# Binder design at a helical, arginine-rich site on a DUF2867 domain-containing protein

## The site and the starting design

The target is a DUF2867 domain-containing protein from an Acidimicrobiia bacterium. Its binding site poses a mixed chemical problem. Two helical stretches present a greasy surface (Val41, Leu45, Leu48, Val148, Val149, Phe152, Leu155) ringed by arginines (Arg47, Arg49, Arg141, Arg144, Arg159, Arg162), and a nearby loop, Phe84 to His90, adds both nonpolar and polar groups. A binder must cover the greasy part while giving the charged and polar groups suitable partners.

Target sequence: MRIDEFLPESDATHSYEIRIEAPPTAVRRALLEVNLADDLVVRTLLRLRGLPRRATTWAGLEQLGFIRLANEPDELLLGIIGRFWTLTGHLVAVDADGFREHKDPGYAKAAWNFTILPDGNGTRLGTETRVLCSDEASRVRFRRYWKVVGPFSGLIRKRILRQATKGLDR

The starting binder is an 83-residue minibinder that lays β-strands and loops over this site.

Starting design: GPVAIAELDKNGTITLFVYENEEAKEPKQIKEFPLEKGVNVYMLMPDDDLVRIIALRSKDEDDVKIWSIDFDIKKETGTVKKH

Computed backbone of the complex, before any changes:
């Protein structure tokens, strides 16, 4: 997976996976068309995190500084650089090469993928988040933040995958 | 700059401790925000003179309650909202 190319090592990771009774092509199309705001819990948490309303689609996330690192048949990969432990996030505007090359102190890089893999007549739809901090000071601040956020990241990912694939099993 | 720490008790009360800086031995401010038994702190985000705490209580996918606490360090006041 391209996530191993862009961020092979990390200070934190989280993953979640579901099986969908639909072909991989249908699951991928539904994932690309999702609006995260259609889930009330996710919408509320994004708003409280300080993200604008447009941050509910992939295009909106990209306008905020999320970087499309890969868009493969089996993997959608986004990257972002910032100070995630702060309310405003302090996001860094770069492209894919900038993501690879960014080494400035005081930041963290995150890689967030969705994997779409065949599983018999269905699909295994997965998501993984990896975070790598630039230096020890940033790592301390990030770990304090992640200690609180980490236990709930599974809830959010589960809701995102369910919302993206709503109706495909029916 | 200021440092904020939150503690949660078994009754669902969140206590916010605000320190003058990372080296301070004692908090400058201590504030309590009683919410609901079973709540957990989901996020604490200090930025300048504002501290935002997001708390939630989840029994299952269809029973999720969300609160935000916005604390102004200079005014020493907090606003609790349920979402």
């Amino acid at each position: 997976m391209r996530i191993d190319e862009f961020l092979p090592e990390s200070d934190a990771t989280h993953s979640y996976e579901i099986r969908i009774e639909a072909p991989p092509t249908a699951v991928r199309r539904a994932l690309l068309e999702v609006n995260l705001a259609d889930d009330l819990v996710v919408r509320t948490l994004l708003r409280l995190r300080g993200l604008p309303r447009r941050a509910t689609t992939w295009a909106g996330l990209e306008q905020l500084g999320f970087i499309r690192l890969a868009n493969e048949p089996d993997e959608l990969l986004l990257g972002i650089i910032g100070r995630f432990w702060t309310l405003t996030g302090h996001l860094v505007a770069v492209d894919a090469d900038g993501f690879r090359e960014h080494k400035d102190p005081g930041y963290a890089k995150a890689a967030w993928n969705f994997t779409i893999l065949p599983d018999g007549n269905g699909t295994r739809l997965g998501t993984e988040t990896r975070v790598l901090c630039s230096d020890e000071a940033s790592r301390v601040r990030f770990r304090r933040y992640w200690k609180v956020v980490g236990p709930f990241s599974g809830l959010i990912r589960k809701r995102i995958l369910r919302q993206a694939t709503k109706g495909l099993d029916r | 700059g200021p440092v904020a720490i939150a503690e949660l008790d078994k009754n669902g009360t969140i206590t916010l401790f605000v320190y003058e800086n990372e080296e301070a031995k004692e908090p400058k401010q201590i504030k309590e925000f009683p919410l609901e038994k079973g709540v957990n702190v989901y996020m604490l985000m200090p930025d300048d003179d504002l501290v935002r705490i997001i708390a939630l209580r989840s029994k299952d996918e269809d029973d999720v309650k969300i609160w935000s606490i916005d604390f102004d360090i200079k005014k020493e006041t907090g606003t609790v909202k349920k979402h």

All structures and binding effects described here are computed; none has been measured.

## Strand 4 and the strands beside it

The first variant is Asp47Ile/Ile66Val. Binder Asp47, on strand 4, packs against target Leu87 and hydrogen-bonds to Thr88, through both its backbone and its side chain. Ile66, on strand 6, packs against target Val41, Thr44 and Leu45. The pair is predicted to be deleterious, and the working design stays as it is. The model no longer places the binder reliably, so there are no new contacts to compare. One plausible factor is that isoleucine cannot replace the hydrogen bonds of Asp47, but the two mutations are not separated.

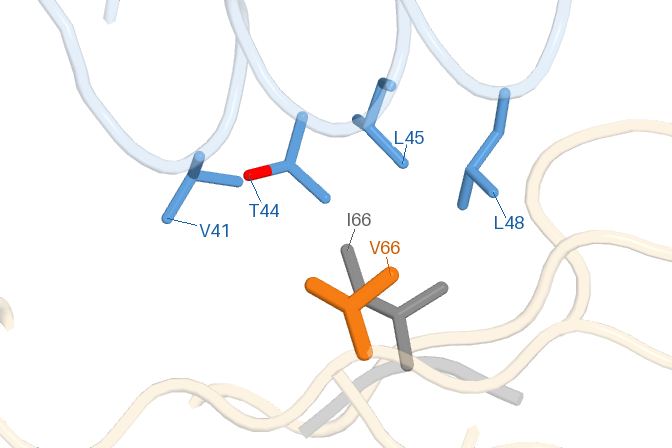
Close-up of Ile66Val with target residues Val41, Thr44, Leu45 and Leu48; the old side chain is gray, the new one orange and the target blue. These views use one predicted model apiece and draw its polar contacts as dashes; the text counts only contacts that most of the models share.

Asn40Gln changes a strand 4 residue that only grazes target Phe152. Its predicted effect is neutral, and the mutation is not carried forward. Gln40 does pack against Phe152, but it is still a polar side chain on an aromatic ring, which may be why the extra contact brings no computed gain.

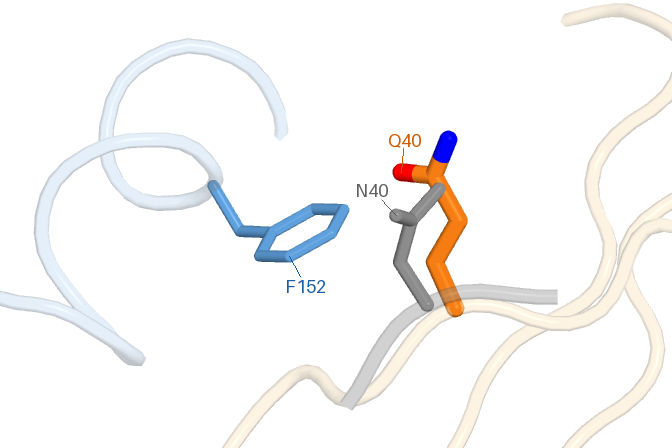
Close-up of Asn40Gln with target residue Phe152.

Arg52Ile/Ser58Tyr alters two positions on strand 5. The Arg52 side chain hydrogen-bonds to the backbone of target Leu48, while Ser58 makes only slight contact with Leu155. Computed binding goes down, and the working design is retained. No dependable pose emerges for the variant. Isoleucine cannot make the hydrogen bond of Arg52, which may contribute, although this variant alone cannot say which mutation hurts.

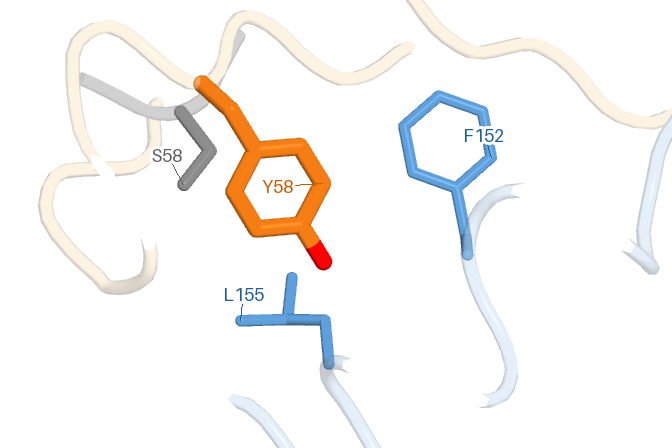
Close-up of Ser58Tyr, with the variant laid onto the earlier design's pose, near target residues Phe152 and Leu155.

Asn40Met returns to the residue that grazes Phe152, this time with a nonpolar side chain. The change is expected neither to help nor to hurt, so the working design keeps Asn40. Met40 packs against target Pro151, and binder Glu61 and Asp62 gain contacts with Arg162. The contacts do not explain why these additions leave computed binding level.

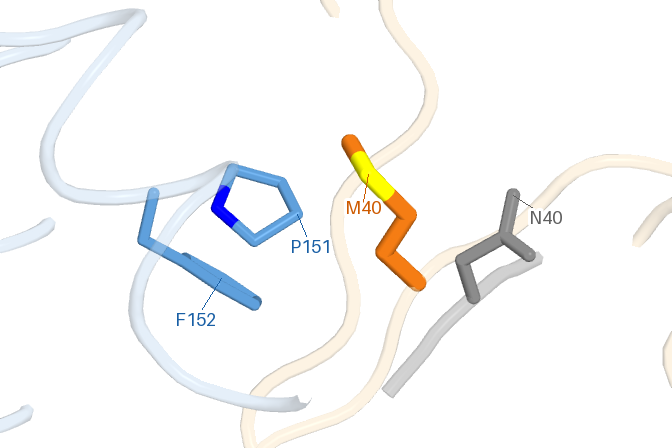
Close-up of Asn40Met with target residues Pro151 and Phe152.

Tyr42Leu/Ile66Val trims two nonpolar contact points. Tyr42, on strand 4, packs against target Leu45, Val149 and Phe152; Ile66 covers Val41, Thr44 and Leu45. Computed binding is essentially unchanged, and neither mutation is kept. Leu42 now meets Tyr145, Val148 and Phe152, whereas Val66 retains only Leu45. Both new side chains are still nonpolar, which may be why the greasy surface tolerates the pair.

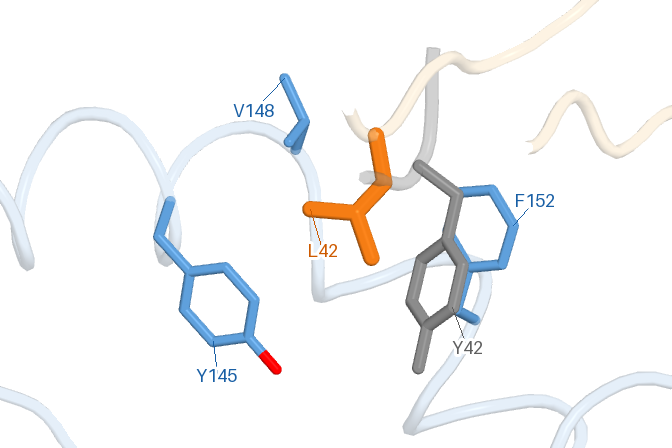
Close-up of Tyr42Leu, with the old binder laid onto the new pose, near target residues Tyr145, Val148 and Phe152.

Tyr42Phe/Asp47Glu starts from the same Tyr42 contacts and from the Asp47 contacts with Leu87 and Thr88. This pair is predicted to be beneficial, and both mutations enter the working design. Phe42 packs against target Arg49, Val148, Val149 and Phe152, while Glu47 shows no steady contact in this model. Phenylalanine keeps the aromatic ring and drops a hydroxyl that has no recorded hydrogen bond, a change that plausibly suits a greasy surface. The share owed to each mutation remains unknown.

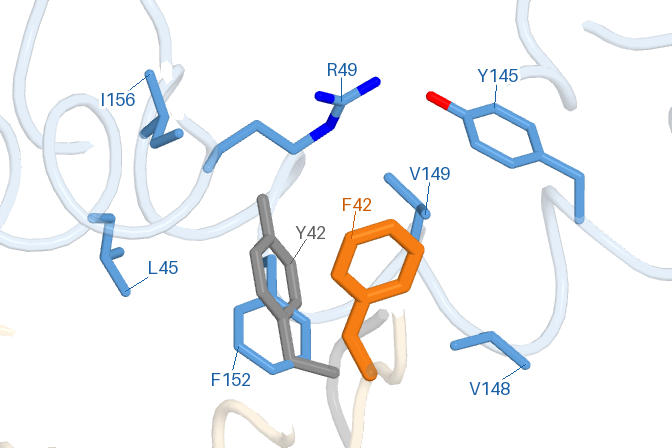
Close-up of Tyr42Phe with target residues Leu45, Arg49, Tyr145, Val148, Val149, Phe152 and Ile156.

## Charged loops and the middle of strand 5

Asp62Asn acts on a binder loop, where Asp62 forms a salt bridge with target Arg162. The mutation is predicted to be strongly deleterious and is dropped. The modelled complex loses its well-defined arrangement. Asparagine is similar in size but uncharged, so losing the attraction to arginine is the likely reason.

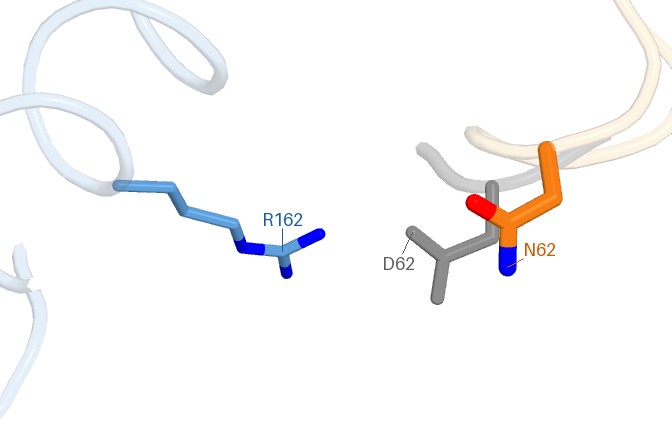
Close-up of Asp62Asn with target residue Arg162.

His83Glu sits on another binder loop. His83 packs against target Thr44 and Leu48 and hydrogen-bonds to Arg47. Computed binding goes down, and His83 stays. Yet Glu83 keeps both packing contacts and forms a salt bridge with Arg47. Phe42 loses its contacts with Arg49 and Val148, but other strand 4 contacts appear, so the contacts do not clearly account for the result.

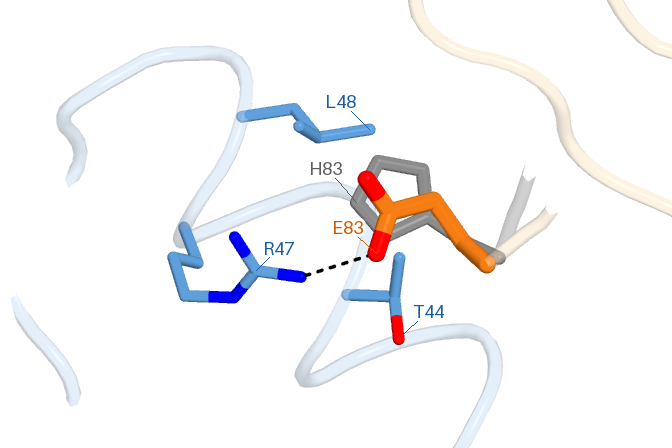
Close-up of His83Glu with target residues Thr44, Arg47 and Leu48.

Ile54Tyr places a larger side chain on strand 5, where Ile54 packs against target Leu48 and Phe152. The mutation is expected to hurt badly, and the working design does not change. Again, no trustworthy pose is found. The likely reason is size: tyrosine is much bulkier than isoleucine and may not fit there.

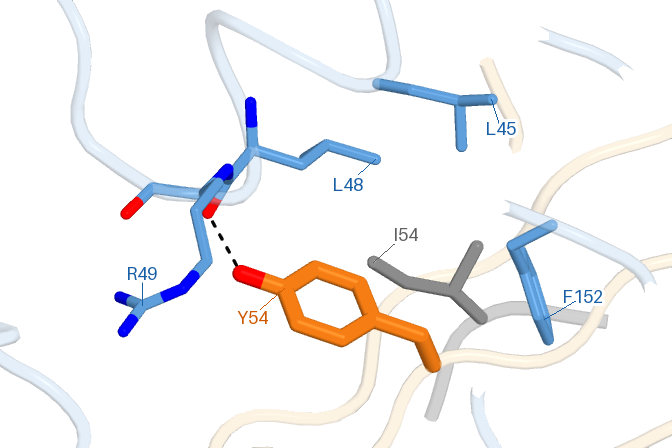
Close-up of Ile54Tyr with target residues Leu45, Leu48, Arg49 and Phe152.

## Leu44, Glu61 and Ile66

Leu44Asn/Glu61Val combines a strand 4 residue that lightly touches target Arg49 and Leu87 with a loop residue that packs against Lys158 and Arg162. Glu61 also hydrogen-bonds to Arg159 through its backbone. The predicted effect is neutral, and the pair is set aside. Asn44 has no steady contact; Val61 packs against Lys158 and Arg159 and keeps the backbone hydrogen bond. That retained bond may help to explain the tolerance.

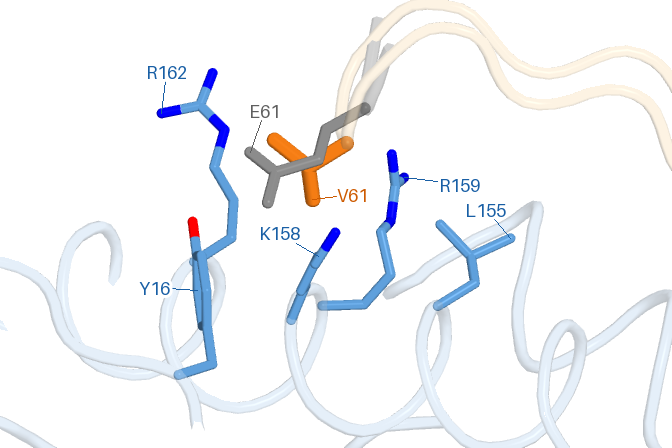
Close-up of Glu61Val with target residues Tyr16, Leu155, Lys158, Arg159 and Arg162.

Leu44Gln tests the strand 4 position alone, again starting from light contact with Arg49 and Leu87. It is predicted to be deleterious, so Leu44 remains. Gln44 gains a hydrogen bond to target Arg49, and the contacts offer no clear reason for the loss, especially since Asn44 is tolerated alongside Glu61Val.

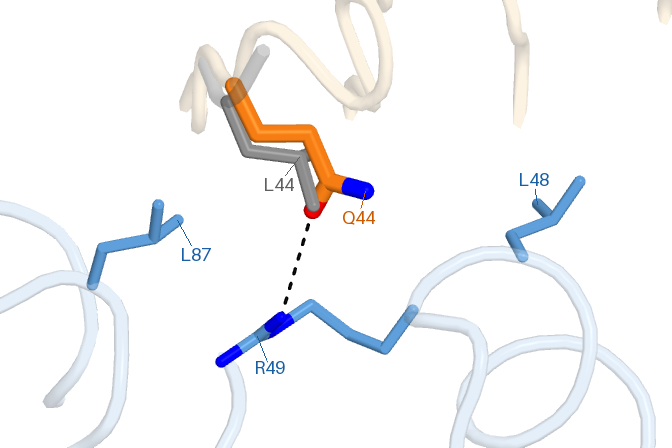
Close-up of Leu44Gln with target residues Leu48, Arg49 and Leu87.

Ile66Met enlarges the strand 6 residue that packs against target Val41, Thr44 and Leu45. Computed binding goes down, and Ile66 is kept. Met66 holds all three contacts and adds Leu48. Its longer, more flexible side chain may suit this spot less well than compact isoleucine.

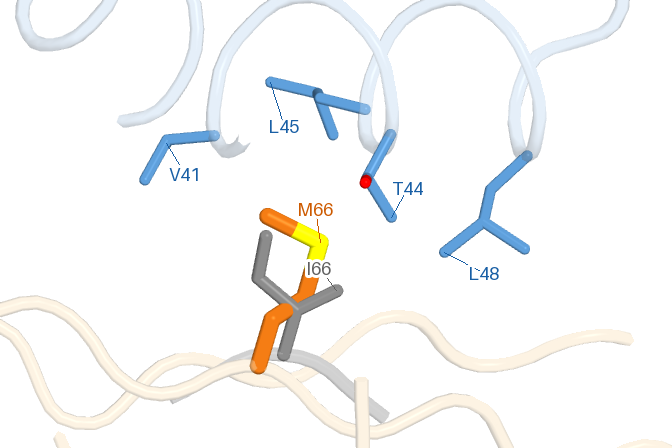
Close-up of Ile66Met with target residues Val41, Thr44, Leu45 and Leu48.

## Outer contacts and the Trp85 loop

Ser58Tyr appears here without Arg52Ile. In the working design, Ser58 barely reaches target Leu155. The mutation is predicted to be beneficial and is carried forward. Tyr58 packs against Leu155, and its larger aromatic surface probably covers this nonpolar residue better than serine can. The result also makes Arg52Ile the likelier source of the earlier paired loss, though the two backgrounds differ.

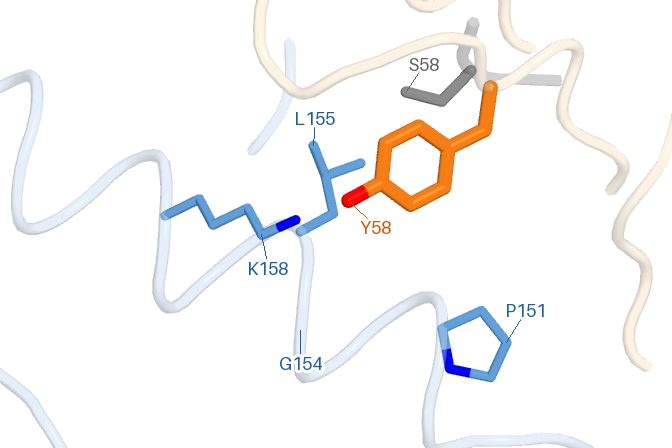
Close-up of Ser58Tyr with target residues Pro151, Gly154, Leu155 and Lys158.

His83Asp revisits the loop residue that packs against Thr44 and Leu48 and hydrogen-bonds to Arg47. A large drop in computed binding follows, and His83 is retained. Asp83 forms a salt bridge with Arg47 and still packs against Thr44, but it loses Leu48. Aspartate's shorter side chain may account for that missing contact.

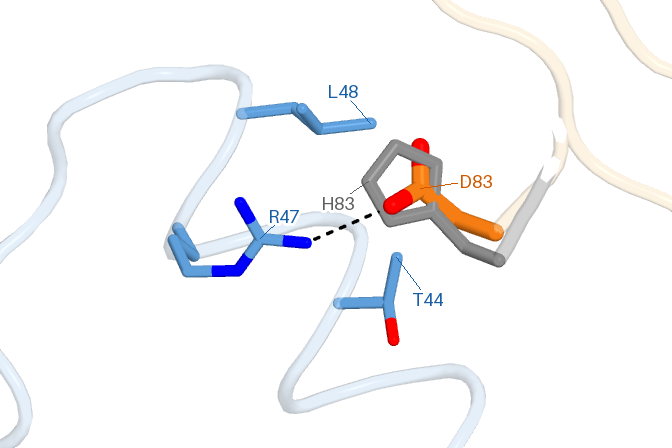
Close-up of His83Asp with target residues Thr44, Arg47 and Leu48.

Pro46Gln/Lys82Glu changes two residues, on strands 4 and 7, that make no steady contact with the target. The pair is expected to help, and both mutations join the working design. Gln46 forms a backbone-to-backbone hydrogen bond with target Trp85, whereas Glu82 still touches nothing steadily. Proline's backbone has less capacity for hydrogen bonding, which may explain the new link; the contribution of Lys82Glu is unresolved.

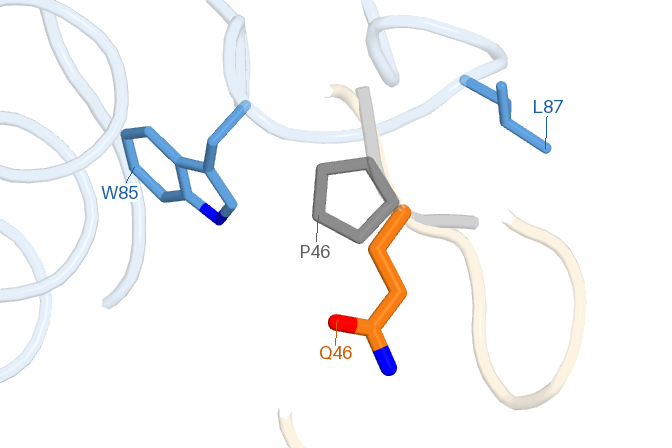
Close-up of Pro46Gln, with the old binder laid onto the new pose, near target residues Trp85 and Leu87.

## The final design

This last variant is the overall best, with computed binding far above that of the starting design. It carries Tyr42Phe, Asp47Glu, Ser58Tyr, Pro46Gln and Lys82Glu. In its model, Glu47 hydrogen-bonds to target Thr88 and His90, and Tyr58 hydrogen-bonds to Arg159 as well as packing against Leu155.

Final design: GPVAIAELDKNGTITLFVYENEEAKEPKQIKEFPLEKGVNVFMLMQEDDLVRIIALRYKDEDDVKIWSIDFDIKKETGTVKEH

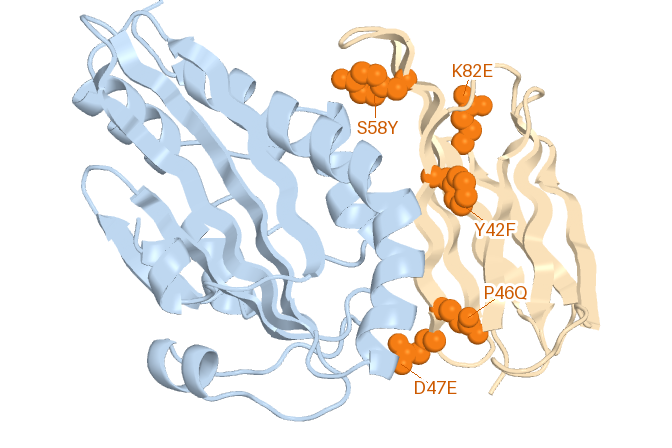
The whole final complex, with the target pale blue, the binder pale orange and the side chains that differ from the start shown as orange spheres.

## What this target wants from a binder

The predictions favor a nonpolar center with polar and charged partners around it. Position 42 suits a nonpolar side chain: phenylalanine appears in a successful pair, and leucine is tolerated in another. Positions 54 and 66 favor compact isoleucine; tyrosine at 54 and methionine at 66 are best avoided, while valine at 66 has been tried only in pairs, with mixed results. Position 58 favors tyrosine, which reaches Leu155.

Around that center, Asp62 should keep its negative charge opposite Arg162. His83 is preferred over either acid, even though both can pair with Arg47, so a new salt bridge is no guarantee of better predicted binding. Arg52 is probably worth keeping for its hydrogen bond to Leu48. At position 47, an acidic residue seems safer than isoleucine, and at 46 glutamine looks preferable to proline, but these lessons rest on paired mutations. Positions 40 and 61 appear tolerant, the latter tested only alongside Leu44Asn, and Leu44 is best not changed to glutamine.